# Shaping a minibinder for an eL8-family protein

The target is the ribosomal protein eL8/eL30/eS12/Gadd45 domain-containing protein from Halolactibacillus alkaliphilus.

Target sequence: MSNEQKILNLVGLATRARCAVFGEDQILKTIRNKEAKLVLLASDIGANTGKTLTDKSIYYGIPCRTFVEEAQLSQAVGKSRRVAVAITDAGFAKKMLSLLD

Starting binder sequence: GSGSSESDEEIEYEILKIIKRIIEEFLISLMENFRELRKNGGSDASRREDEKKAVKLIYFLIELDDLLEKLEEELEEEEKRKEEQ

Folding the sequences together gives this model.
Amino acid sequence: MSNEQKILNLVGLATRARCAVFGEDQILKTIRNKEAKLVLLASDIGANTGKTLTDKSIYYGIPCRTFVEEAQLSQAVGKSRRVAVAITDAGFAKKMLSLLD
Amino acid sequence: GSGSSESDEEIEYEILKIIKRIIEEFLISLMENFRELRKNGGSDASRREDEKKAVKLIYFLIELDDLLEKLEEELEEEEKRKEEQ
């Protein structure tokens, strides 16, 4: 199993554990209040949304990484049109970062 | 079943999948219960110590889940090699 698929499985688990936040506005809120511990971006995220999330993550000191396409991210969480996710649990974030870096 | 070693390994693989699912359900429940305790509890030193223990347990269960996934992969690969001759 690739690291990308392992991360997707962890995103699915984090979502079931209610440690994943979706939607640009909701993700921005978790960045500002420091609840976000990791922001993951789909590789095909729109340029404006991707820049907004990246810039705000950097400003508030939140790790931000790009990995898989939207289709794979959406499938991992059983939804559609998911281009980004904020992970709000430090344990999940730490494990995902170890697989990304 | 047919009574072959293939059948025994399929049973082992299925058992690991069940165990992994149980661990994941426990992790989800633990995080939910911990979240409720944060909402309702006071803020004394005993609670901060319990929170640290809960965070360590959550991290441990995430690593255990990853280990179980690797074991499932090893058994699946071993079964395929035996079938390929």

All structures and changes in binding described here are a model's predictions, not laboratory measurements.

## Around the target's F92 and K95

What does D66Q, in the binder's second helix, do? It makes the design more likely to bind, by the model. D66 forms a salt bridge with the target's K95, while Q66 rests against both that lysine and the target's L10. The longer, neutral side chain may suit this partly nonpolar spot. D66Q is carried forward in the best design so far.

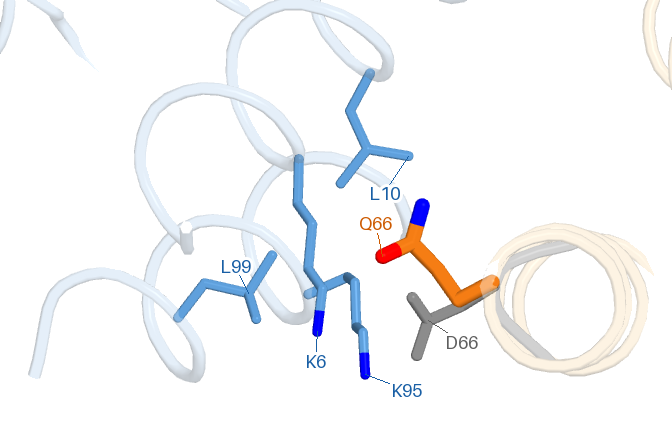
D66Q near the target's K6, L10, K95 and L99, with the old side chain gray, the new one orange and target residues blue. Each close-up shows one of several predicted models, with close polar atoms joined by dashes; the description keeps to bonds found in a majority of the models.

What about E63W, a turn away? By the model, binding becomes far less likely. E63 lies against the target's K95 and forms a salt bridge with it, whereas the variant cannot be placed reliably. The lost charge, the bulk of tryptophan or both could be responsible, and E63 stays.

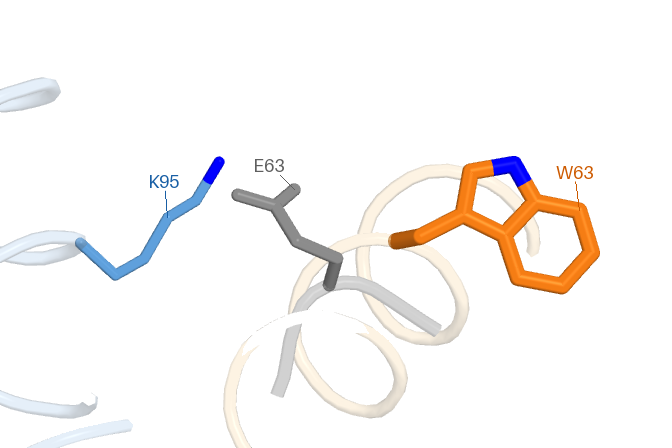
E63W beside the target's K95, overlaid on the earlier pose.

How do M31A in the first helix and I62V and E69H in the second fare together? The model finds this design far less likely to bind. Beforehand, M31 sits against the target's C19, D89 and F92, I62 against its G91, F92 and K95, and E69 touches its M1 and hydrogen-bonds to its N9. No dependable arrangement remains. Shrinking nonpolar side chains may leave gaps, but this step isolates no single replacement.

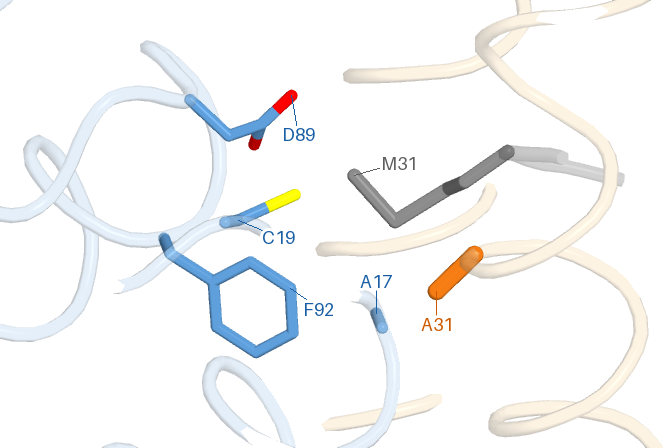
M31A in the earlier pose, with the target's A17, C19, D89 and F92.

What happens with Q66I and E69Q? The design is less likely to bind, by the model, and is set aside. Position 66 moves from the target's L10 and K95 to its K6. Q69 still touches the target's M1, but hydrogen-bonds to that residue's backbone instead of to N9. The binder's I58 also takes over the target's G91 and F92 from I62, and Y59 leaves G91. The second helix seems to settle differently, through either replacement or both.

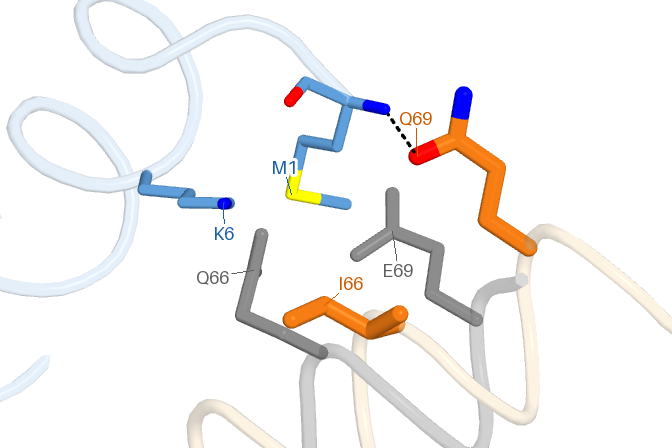
Q66I and E69Q with the target's M1 and K6, the old binder laid onto the new pose.

## The target's arginines and the neighboring surface

What comes of I28P and E32P in the first helix? Predicted binding is far less likely. I28 covers the target's L13, R16 and A17, and E32 forms a salt bridge with its R18. With the prolines, the model reaches no convincing complex. Proline lacks the backbone hydrogen that a helix uses for bonding, so these replacements probably distort the helix as well as removing contacts.

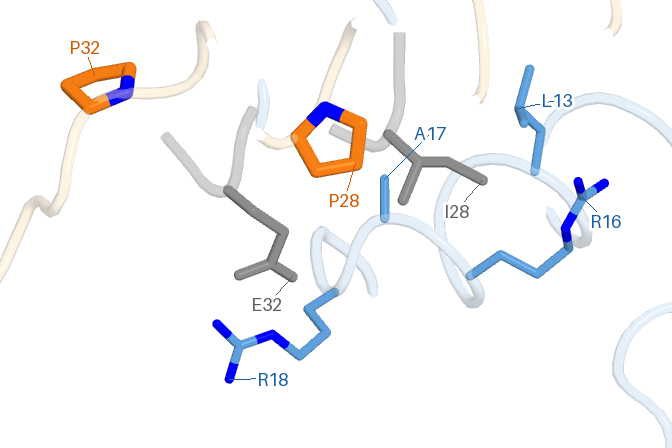
I28P and E32P in the earlier pose, facing the target's L13, R16, A17 and R18.

How does the design respond to E24F, Y59W and E73F? It is far less likely to bind, according to the model. E24 touches the target's L13 and pairs with its R16, Y59 lies over its G91 and K94, and E73 hydrogen-bonds to the backbone of its M1. The variant's placement is uncertain. Large rings may crowd these sites, and phenylalanine cannot make glutamate's polar contacts.

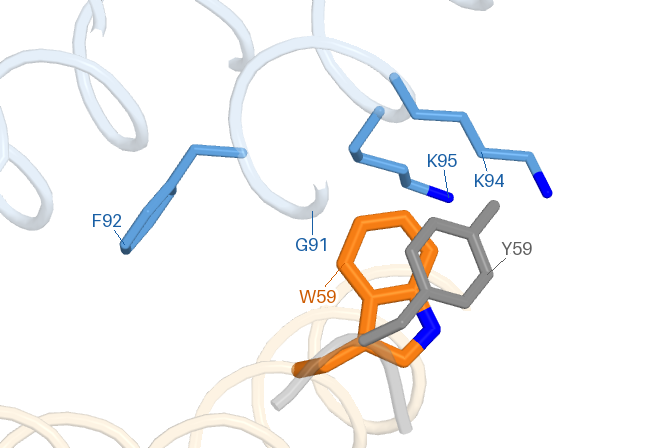
Y59W beside the target's G91, F92, K94 and K95.

And E25I on its own? The model rates binding far less likely. In the best design so far, E25 reaches from the first helix to form a salt bridge with the target's R16. Isoleucine cannot do this, and the binder loses its well-defined position. Since nothing else changes, this step suggests that a negative charge here matters.

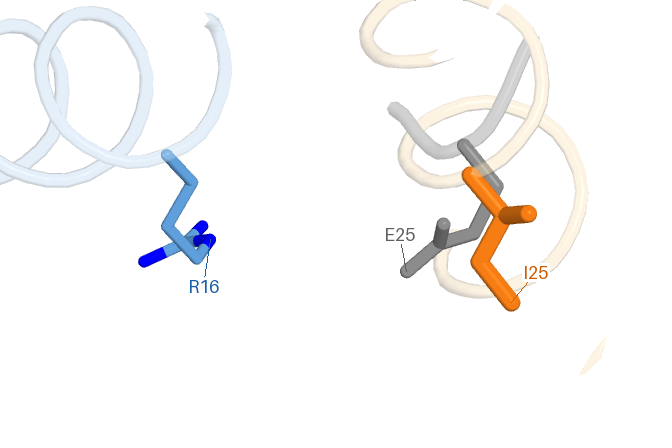
E25I next to the target's R16.

What follows from M31L with Q66K? This pair leaves the design far less likely to bind, by the model. M31 meets the target's C19, D89 and F92, and Q66 its L10 and K95, but the variant has no trustworthy fit. Branched leucine may fit less well than flexible methionine, and the new lysine may be repelled by the target's K95.

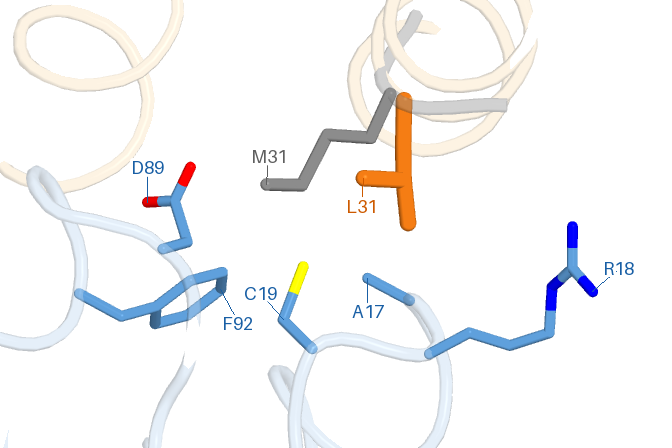
M31L overlaid on the earlier pose, among the target's A17, R18, C19, D89 and F92.

Where do I18K, M31I and E32A, all in the first helix, lead? They give a design that the model considers far less likely to bind. I18 has no lasting contact with the target, while M31 lies by the target's C19 and F92, and E32 pairs with its R18. The variant cannot be docked with confidence. A changed shape at 31 and a missing salt bridge are plausible causes, though I18K might also disturb the binder's fold.

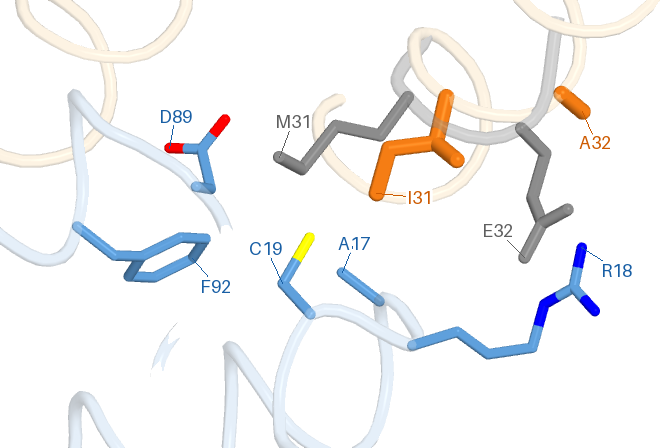
M31I and E32A in the earlier pose, with the target's A17, R18, C19, D89 and F92.

## Both helices and the target's D89 to K95

What is the effect of I58F and E63F in the second helix? Binding is far less likely in the prediction. I58 only grazes the target's D89, and E63 pairs with its K95. No clear binding position emerges afterward. As with E63W, a ring displaces the acid at 63, which could be enough, although I58F may contribute.

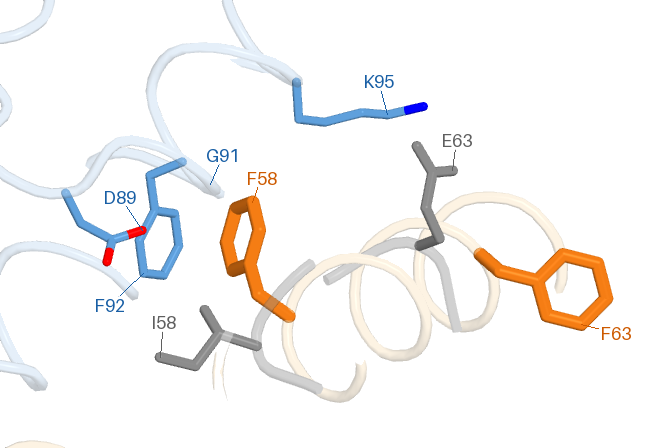
I58F and E63F overlaid on the earlier pose, near the target's D89, G91, F92 and K95.

How about I28W, I58R and E73M? By the model, the result is far less likely to bind. I28 rests on the target's L13, R16 and A17, I58 brushes its D89, and E73 hydrogen-bonds to the backbone of its M1. The new contacts cannot be read reliably. Tryptophan may be too large at 28, but its effect cannot be separated from the others.

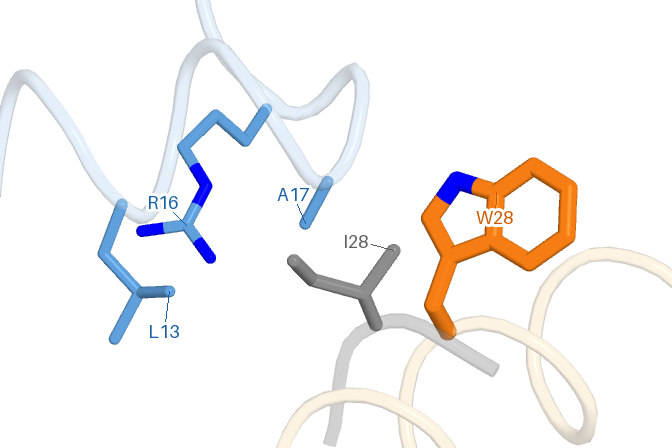
I28W in the earlier pose, against the target's L13, R16 and A17.

What if E25D is combined with I62N? The modelled chance of binding falls sharply, and the complex becomes uncertain. Aspartate keeps the charge of E25 but has less reach toward the target's R16. Asparagine puts a polar amide where I62 meets the target's G91, F92 and K95. Either change could account for the drop.

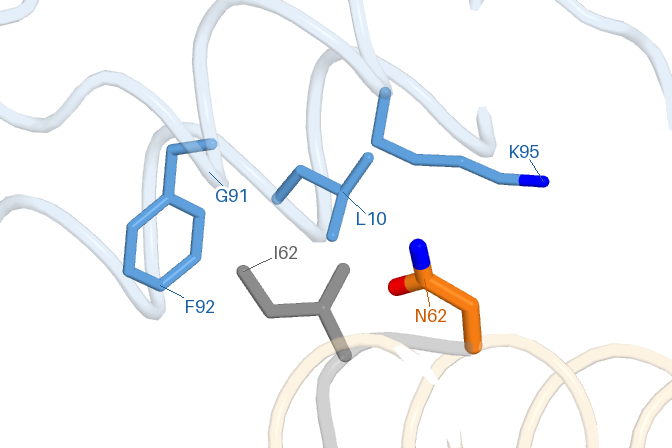
I62N overlaid on the earlier pose, with the target's L10, G91, F92 and K95.

What do I28L, M31S and Q66L bring? The design is far less likely to bind, the model predicts, and it finds no settled position. Small, polar serine probably cannot fill the space M31 occupies by the target's C19 and F92. The leucines also alter the surfaces that meet the target's L13 and A17 (at 28) and its L10 and K95 (at 66), so the cause may be shared.

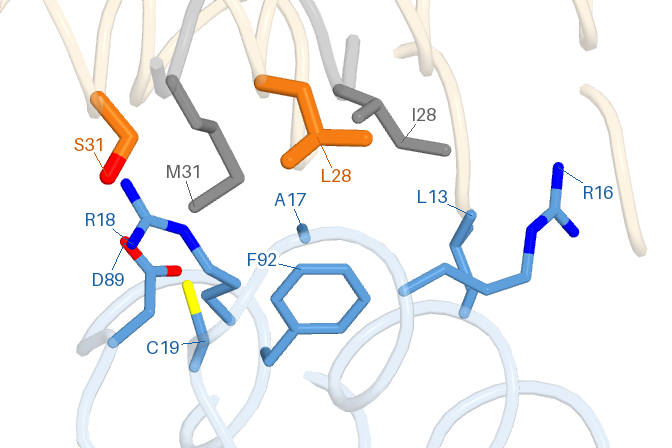
M31S and I28L in the earlier pose, with the target's L13, R16, A17, R18, C19, D89 and F92.

How do D8E, Y59N and I62V turn out? This design is far more likely to bind, by the model, and becomes the best design so far. The binder shifts on the target. Where Y59 lies over the target's G91 and K94, N59 touches its K95 and hydrogen-bonds to it. Position 62 leaves the target's G91 and F92 for its K6 and L10, staying against K95. Position 8 has no stable target contact before or after.

The binder's I58 now covers the target's G91 and F92, and M31 also reaches the target's A17. Meanwhile, E63 lets go of the target's K95, and Q66 of its L10. Smaller side chains at 59 and 62 may let the second helix seat better, though no replacement can take the credit alone. I62V also appears in the unfavorable step with M31A and E69H, so its companions seem to matter.

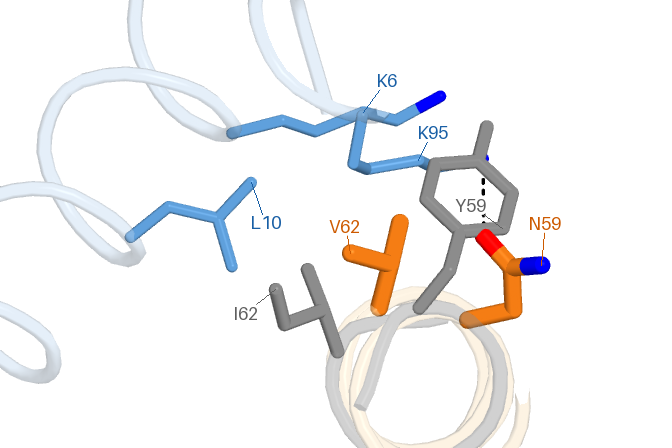
I62V and Y59N with the target's K6, L10 and K95, the old binder laid onto the new pose.

## The polar rim and the nonpolar center

On this new background, what do L27K, R35Q and E51K do? They make binding far less likely, by the model. L27 lies against the target's L13 and F92, and R35 hydrogen-bonds to the backbone of its A17 and R18, despite the like charge of R18. E51 has no regular partner on the target. The variant lacks a reliable fit, perhaps because lysine brings charge into a nonpolar patch or because glutamine cannot reproduce arginine's bonds.

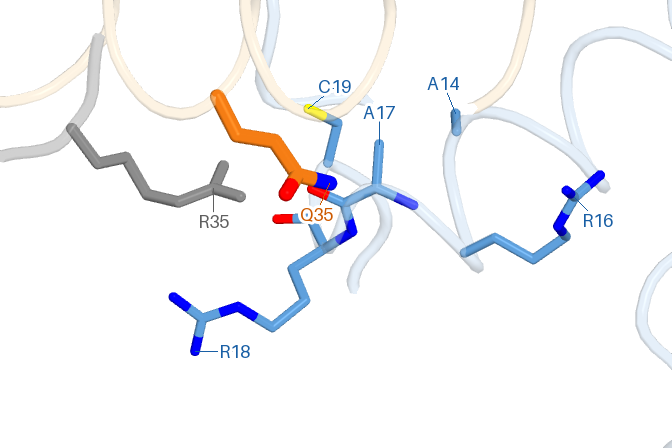
R35Q in the earlier pose, near the target's A14, R16, A17, R18 and C19.

What results from M31V, I58W and Q66D? The model judges the design far less likely to bind and cannot place it securely. M31 and I58 both touch the target's F92, where valine may be too short and tryptophan too bulky. Q66 now hydrogen-bonds to the target's K6, which aspartate might reach less well. Every replacement of M31 so far accompanies a large drop, but always alongside other changes.

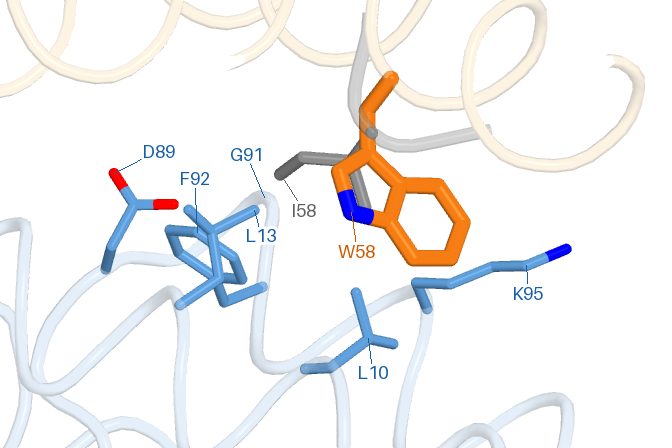
I58W overlaid on the earlier pose, among the target's L10, L13, D89, G91, F92 and K95.

What about E24N with E25Q? Binding is far less likely, going by the model. Both glutamates form salt bridges with the target's R16, and E24 also touches its L13. With neutral amides there, no convincing complex appears. Together with E25I, this suggests that the site favors negative charge and that polarity alone is not enough.

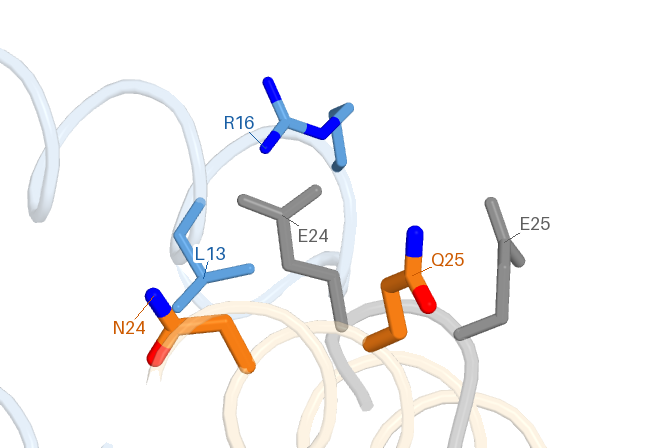
E24N and E25Q beside the target's L13 and R16.

How does the design take E32H, D65S and E69D? It becomes far less likely to bind in the model, with no assured position. E32 pairs with the target's R18, D65 hydrogen-bonds to its N9, and E69 to the backbone of its M1. Mostly neutral histidine would probably lose the salt bridge, and the shorter side chains at 65 and 69 may miss their partners.

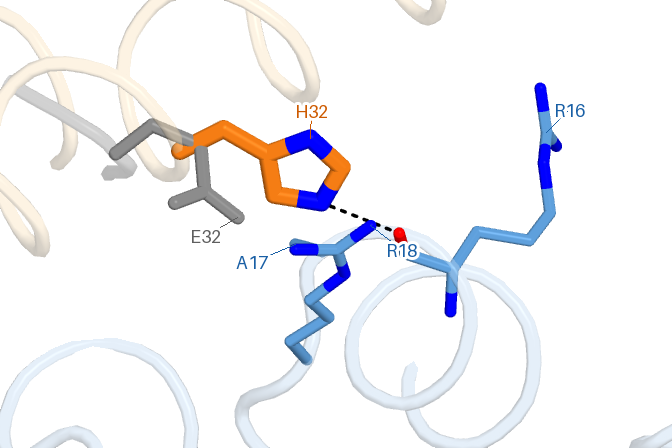
E32H with the target's R16, A17 and R18.

What changes with L37R and I58L? The design is more likely to bind, by the model, and both replacements are kept. Position 37, in the first helix, makes no sustained target contact in either form. L58 stays against the target's F92 and K95 but leaves its G91. The binder's E51 now touches the target's A90 and forms a salt bridge with its K94, while Q66 loses its hydrogen bond to the target's K6. Leucine may adjust the second helix enough to bring E51 in, though an indirect effect of L37R is possible.

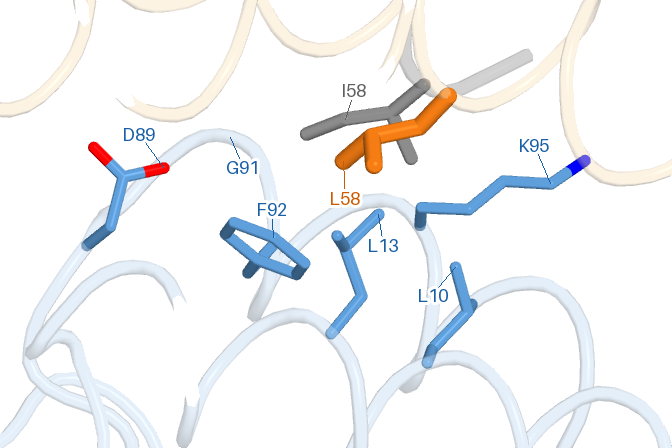
I58L among the target's L10, L13, D89, G91, F92 and K95.

## The whole interface

The best design overall carries D8E, L37R, I58L, Y59N, I62V and D66Q. By the model, it is far more likely to bind than the starting design, and its interface is predicted with confidence.

Final binder sequence: GSGSSESEEEIEYEILKIIKRIIEEFLISLMENFRERRKNGGSDASRREDEKKAVKLLNFLVELDQLLEKLEEELEEEEKRKEEQ

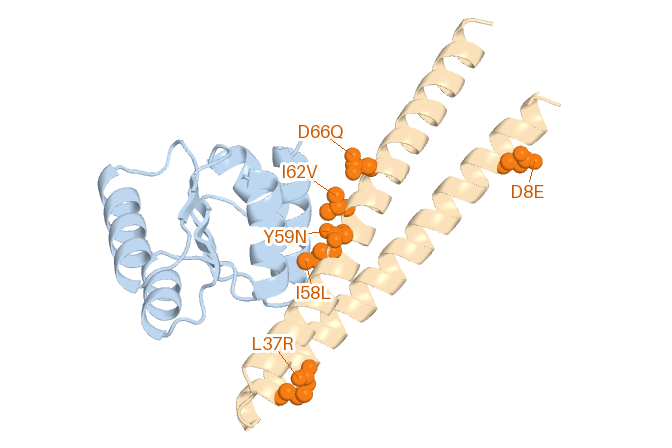
The final complex, with the target pale blue, the binder pale orange and side chains that differ from the start as orange spheres.

What does this target want from a binder? The predictions favor a center of moderately sized nonpolar side chains. The binder's L27, I28 and M31 cover the target's L13, A17, C19 and F92, while L58 and V62 meet its F92, L10 and K95.

Around that center, they favor glutamates at binder positions 24, 25 and 32, near the target's R16 and R18, although E25 is not among the final contacts. The binder's R35 bonds to the target backbone nearby. On the second helix, the favored design pairs E51 with the target's K94, N59 with its K95, D65 with its N9, Q66 with its K6 and E69 with its M1.

The predictions disfavor neutralizing the acids that face the target's arginines, putting prolines in the first helix, adding large aromatic rings at the interface, and placing polar or charged groups in its center. Most of these lessons rest on combined replacements, since only D66Q, E63W and E25I are tested alone.